Q: A tyrosine sits on a strand of this target, a transposase, amid a site of strands, loops and short helical stretches. What does a nanobody need to bind there?

Target: MRMFIDLPAVYLHRDPIDFRVGIDGLAARVEQEMALSPLTGALFIFTNRRRDRVKILYWDQTGFALWVKRLEAARFAWPRKVSEAVLTLSEDQLQWLLAGYDITLMKPHPSLVYQRVS

Starting nanobody: QVQLQESGGGLVQAGGSLTLSCAVSGLTLSRYDVGWFRQAPGKEREFVAAITRSEGRTYYTDSVKGRFTISRDNAKNTVFLQMNSLKPEDTAVYYCAAGYGININGQVSERFFNYWGQGTQVTVSS

The two are predicted to dock like this:
């Protein structure tokens, strides 16, 4: 996913889904289960039950694009044990997830600007 | 249709207090992070306060910490901002917003707040 200079908003669907659905089925999940519009240009990330595939759906001004990666000998470390059904990812977190890291175990140094606010 | 409606704004003297309310319809508020943002004339909109969807953790910008308190009442589908010790620099239009605006690391990002109210004016006179 190094094709974007400024990464759009990234949303992750926590629960695995059945990848037999096509683009329309993924867009429906964005609307129904994530309560978001799939037409904003944001990236919407899904995995299958085996967690050996990732699909990323996004709107490209003229149509839906679907990016797919299949791991041939491993599974993604998907963040299934969090309480939130929808996660937002930073650019670094997306890169880490796609490289196989468990992003729920990765704790960057606290941001003093936001930490001092609360 | 989703509606966020702010109320409780107005004119108040410096040192005074106001409580802003945001009534939400068309979505279940407990599923979303909620935040307050403000925009003073001629300035960009800025983050004020936010409360998370799952744990109720709160975040504040430095200039309001200790003076403002965000809270929510999920049974009434309403979020509040208690503003104490108001200063003239708090003068702005205040916006309520809901979405997935707080990531798992506690970072608040305006771009992830998906639903916005129309704003309520707060004016603090000296």

A: We can follow its variants, numbering each chain sequentially and calling the best design so far the template. All structures and effects on binding are computed, not measured.

Q: The binder's CDR3 residue F112 packs against that tyrosine, Y11, and the target's A9 and T88. What does F112W do?

A: Predicted affinity increases sharply. W112 packs on A9, T88 and S90, and its backbone hydrogen-bonds to Y11. The binder's N103 also gains contacts with the target's T88 and Q93. The larger ring probably covers this patch better. This becomes the template.

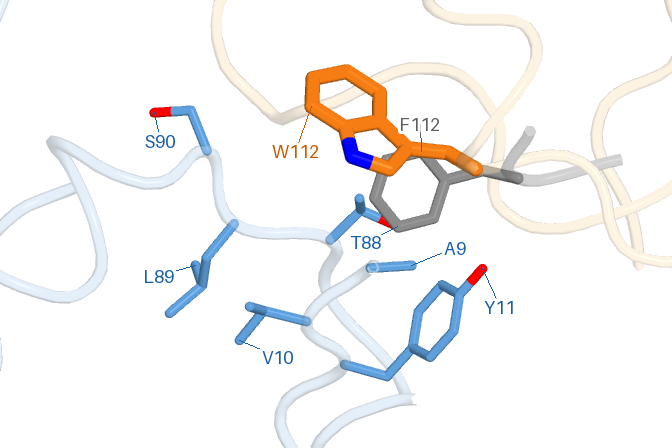
F112W by target A9, Y11, T88 and S90, with the old side chain gray, the new orange and target residues blue. In every panel, a dashed line is a polar contact in that particular model; the text counts only contacts that most of the models share.

Q: Next is R53T/Y100P. R53, in CDR2, contacts the target's E84 and V86 backbone. Y100, in CDR3, packs on Y11, L36 and V86 and hydrogen-bonds to M34 and T88.

A: Predicted affinity decreases steeply, and no reliable binding mode emerges. Threonine is short and proline has no backbone NH, so either could be responsible.

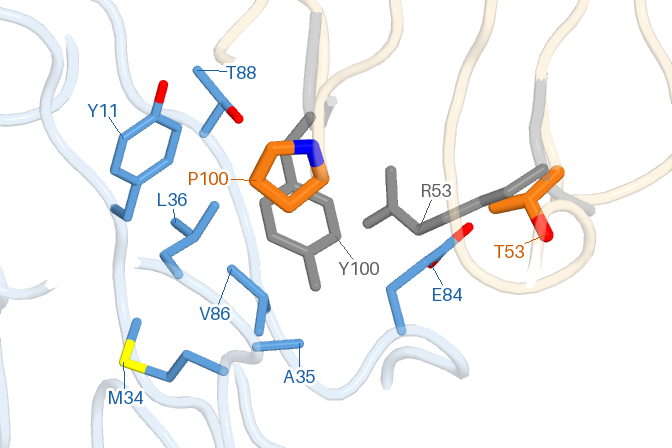
R53T/Y100P overlaid on the template's pose, near target Y11, L36, E84 and V86.

Q: What about R53G/Y115G? Y115, in CDR3, hydrogen-bonds to the target's A35 backbone.

A: There is a large decrease in predicted affinity, again with an uncertain pose. Glycines remove both side chains and may loosen the loops.

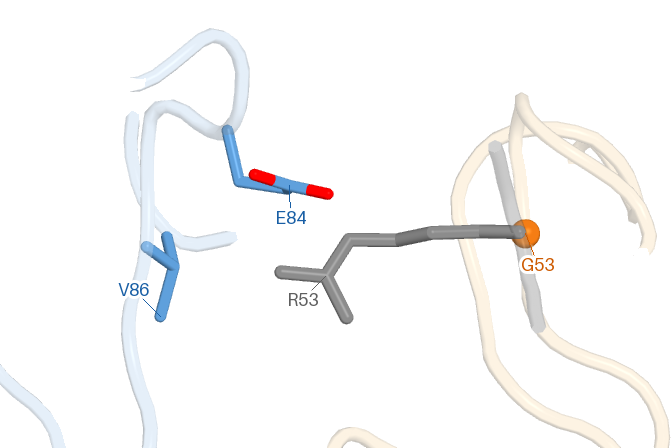
R53G overlaid on the template's pose, beside target E84 and V86.

Q: R111K/Y115F changes that same tyrosine and a CDR3 arginine that hydrogen-bonds to the target's P8 backbone. How does it fare?

A: Predicted affinity increases, and both mutations join the template. K111 bonds to the backbone of L7 instead, while F115 only grazes A35. The tyrosine hydroxyl seems dispensable, but the contacts don't explain the gain.

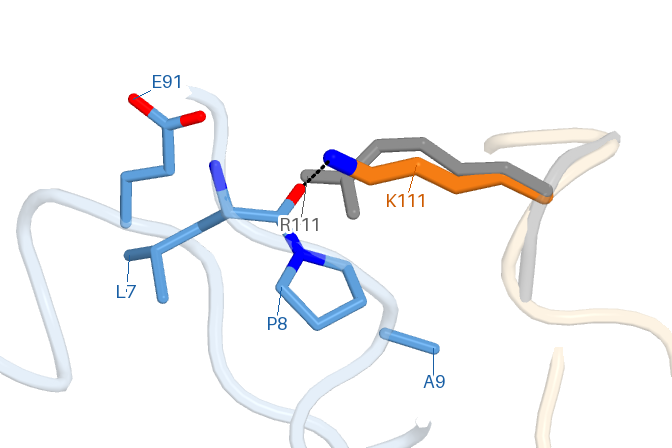
R111K beside target L7, P8, A9 and E91.

Q: And Y100L/I104F/W112A? Besides the two aromatics, it changes CDR3's I104, which packs on the target's L87, I103 and T104.

A: Predicted affinity decreases greatly. L100 loses M34, and A112 gives up A9, T88 and S90, although F104 keeps its neighbours and adds Q93. Losing two large rings is the likely cost.

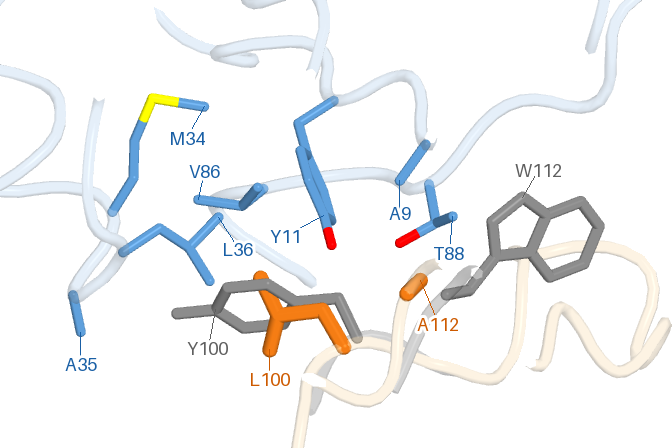
Y100L and W112A near target A9, Y11, M34, L36 and T88.

Q: Y100F/F113P removes the hydroxyl from Y100, which bonds to the target's M34 backbone, and replaces a CDR3 ring that brushes Y11. What follows?

A: A steep decrease in predicted affinity, with no dependable pose. The lost hydrogen bond may matter, or proline may distort the loop beside W112.

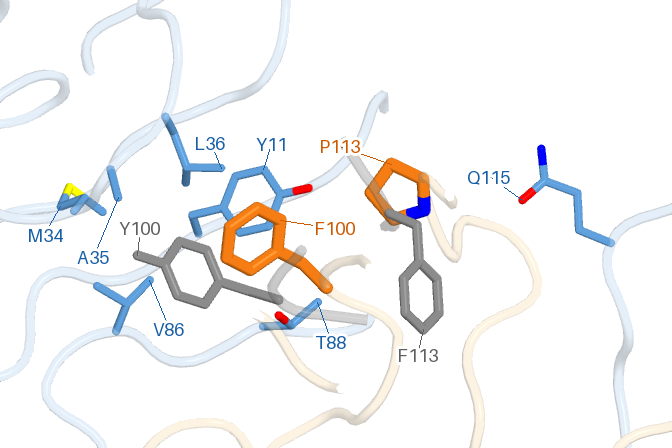
Y100F/F113P overlaid on the template's pose, near target Y11, M34 and L36.

Q: In Y32W/S54R/S109K, CDR1's Y32 starts out hydrogen-bonded to the target's A35 backbone and CDR2's S54 to E84. S109, in CDR3, has no stable contact. What happens?

A: Predicted affinity increases, and all three are carried forward. W32 packs on A35 and L36, while R54 hydrogen-bonds to S83 and forms a salt bridge with E84. K109 finds no lasting partner. Nonpolar packing and charge pairing plausibly both help, though neither is tested alone.

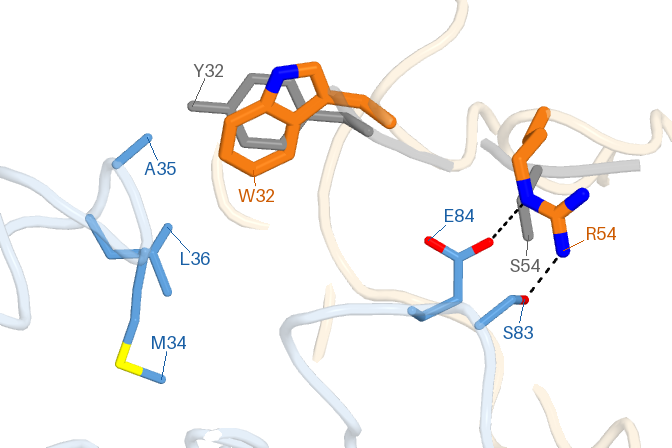
Y32W and S54R by target A35, L36, S83 and E84.

Q: W32Y/I104L/W112F swaps out both of those tryptophans, and the isoleucine resting on the target's I103 and T104. What is the result?

A: Predicted affinity decreases. L104 reaches L87, L89 and Q93 and pairs with the T88 backbone, but Y32 trades its packing for a hydrogen bond, and F112 loses A9 and S90. The smaller rings probably outweigh anything leucine adds.

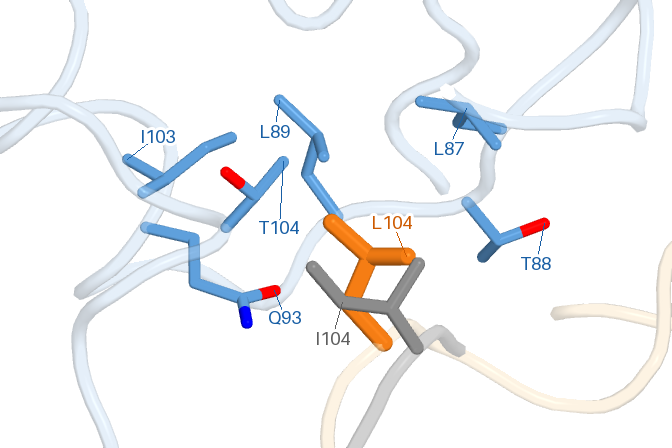
I104L among target L87, T88, L89, Q93 and I103.

Q: What of R53G/K111T? In this template R53 forms a salt bridge with the target's E84, and K111 forms one with E91 while touching L7 and P8.

A: Predicted affinity decreases sharply, and the model cannot place the binder with confidence. Both positive charges facing those glutamates are gone, a plausible cause.

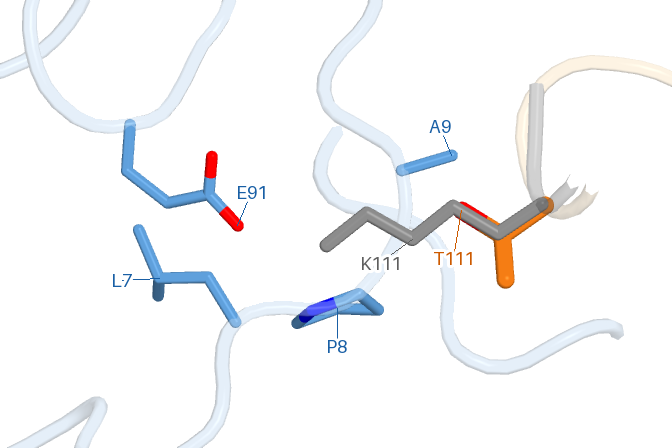
K111T overlaid on the template's pose, near target L7, P8 and E91.

Q: W112Q is a single mutation of the ring lying on the target's A9, T88 and S90. What does it do?

A: It brings a large decrease in predicted affinity. Q112 keeps the backbone bond to Y11 but packs only on T88, and the binder's R54 and N103 lose their bonds to S83 and Q93. A broad ring seems to steady the wider interface.

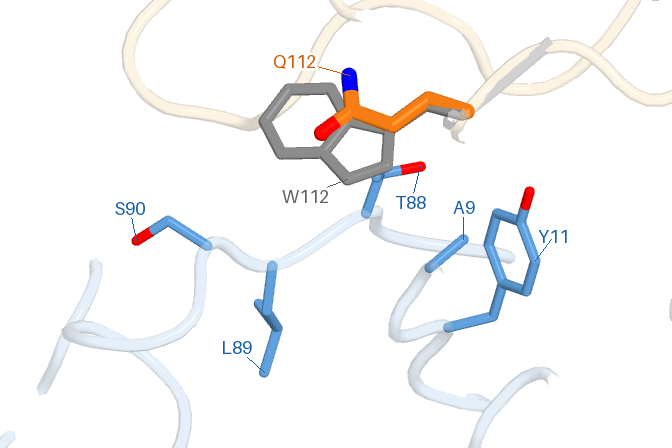
W112Q by target A9, Y11, T88 and S90.

Q: N103Y/K109N/N114T lies wholly in CDR3. N103 contacts the target's T88 and Q93, N114 hydrogen-bonds to Y11 and packs on L36, and K109 has no steady partner. How does it do?

A: Predicted affinity decreases markedly, leaving no trustworthy pose. The asparagines may supply well-fitted hydrogen bonds, but the mutations can't be separated.

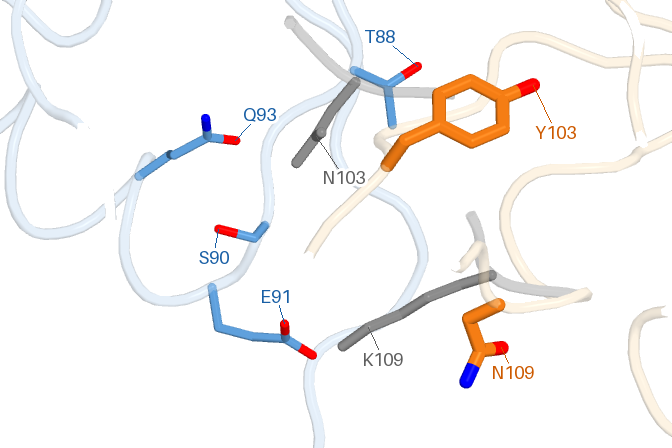
N103Y/K109N overlaid on the template's pose, near target T88, E91 and Q93.

Q: And I104D, at the residue packed against the target's I103 and T104?

A: This alone decreases predicted affinity greatly, and the pose becomes uncertain. Aspartate probably pays heavily for burying a charge in a largely nonpolar patch.

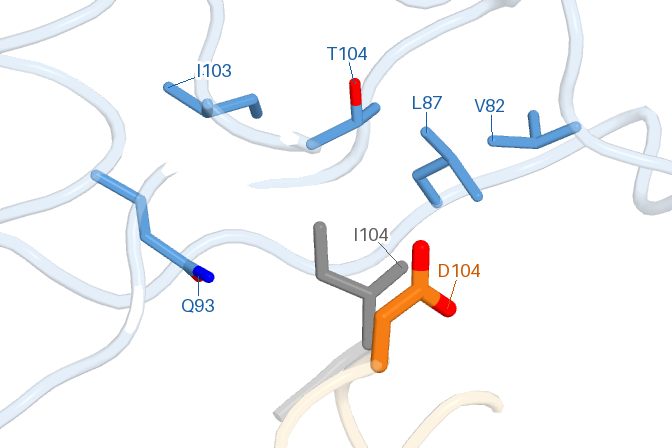
I104D overlaid on the template's pose, near target L87, I103 and T104.

Q: N105D/F115N alters two light CDR3 contacts: N105 with the target's Q93, M106 and P108, and F115 with A35 and L36. Does it matter?

A: Predicted affinity decreases. D105 hydrogen-bonds to Q93, but N115 makes no stable contact, and the binder's N114 loses its bond to Y11. The ring at 115 may help hold its neighbour in place.

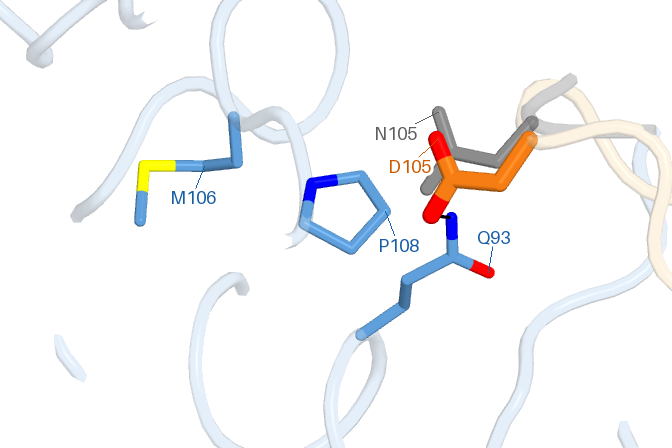
N105D beside target Q93, M106 and P108.

Q: R54S/K109S/W112F restores three starting residues. R54 holds the target's S83 and E84, W112 covers A9, T88 and S90, and K109 has no regular contact. What changes?

A: The decrease in predicted affinity is large. S54 only skims S83 and E84. F112 packs on A9, V10, Y11 and T88 but misses S90, and the binder's Y100 and N103 both lose contact with T88. This fits the earlier gain from tryptophan, with the lost salt bridge perhaps adding to the cost.

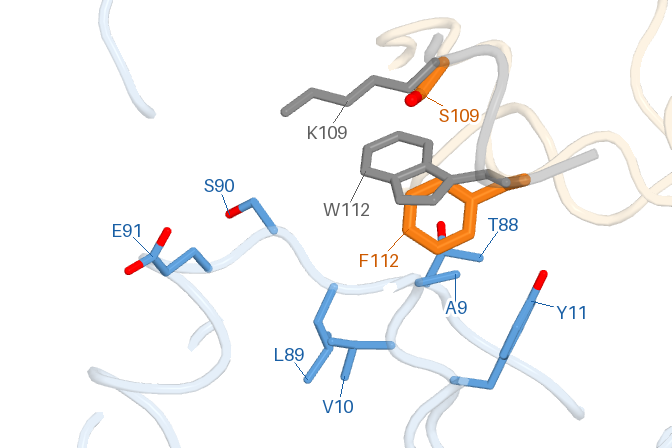
W112F and K109S near target A9, Y11, T88 and S90.

Q: How about W32G/R53K/K111R? W32 packs on the target's A35 and L36, R53 holds E84 and V86, and K111 holds L7, P8 and E91.

A: Predicted affinity decreases steeply. G32 has no lasting contact, K53 merely packs on E84, and R111 only on L7. Both salt bridges vanish although the charges remain, so side-chain shape seems to count, alongside the missing ring.

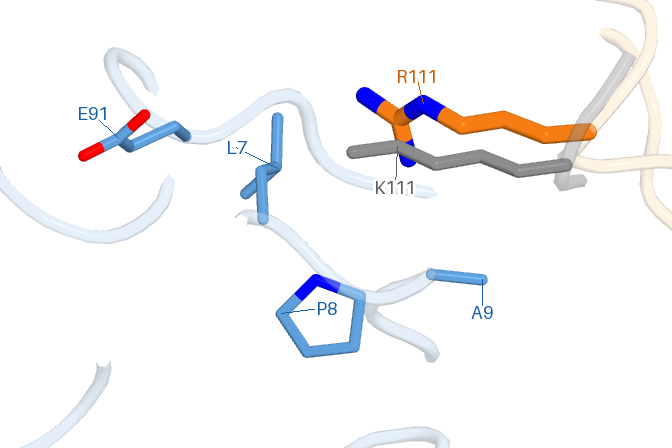
K111R by target L7, P8, A9 and E91.

Q: Which design comes out best overall?

A: The one carrying Y32W/S54R/S109K/R111K/F112W/Y115F. Its predicted affinity is far above the start's, and its interface is modelled with confidence.

Final nanobody: QVQLQESGGGLVQAGGSLTLSCAVSGLTLSRWDVGWFRQAPGKEREFVAAITRREGRTYYTDSVKGRFTISRDNAKNTVFLQMNSLKPEDTAVYYCAAGYGININGQVKEKWFNFWGQGTQVTVSS

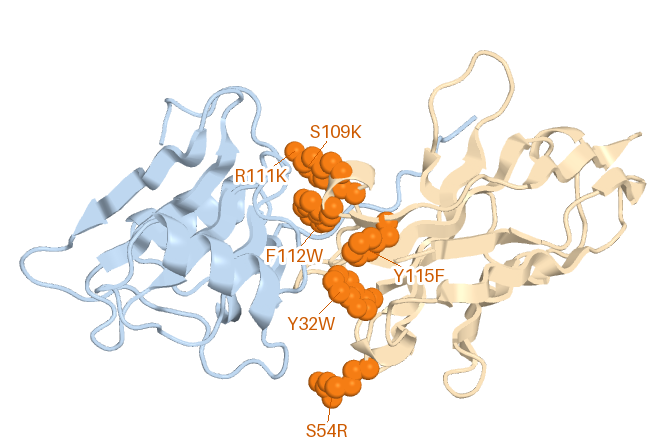
The final complex, with the target pale blue, the binder pale orange and side chains that differ from the start as orange spheres.

Q: So what does this target want from a binder?

A: The predictions favor tryptophan at binder position 112, over the target's A9, T88 and S90, and a nonpolar residue at 104, against the target's I103 and T104. Single mutations support both.

The rest is inferred from combined mutations. The favored binder has aromatics at 32 and 100 around the target's L36, arginines at 53 and 54 facing E84, and lysine at 111 facing E91. Its asparagines at 103 and 114 hydrogen-bond to the target's Q93 and Y11. The predictions argue against a smaller residue at 112, a negative charge at 104, and probably glycine or proline in place of the contacting loop residues.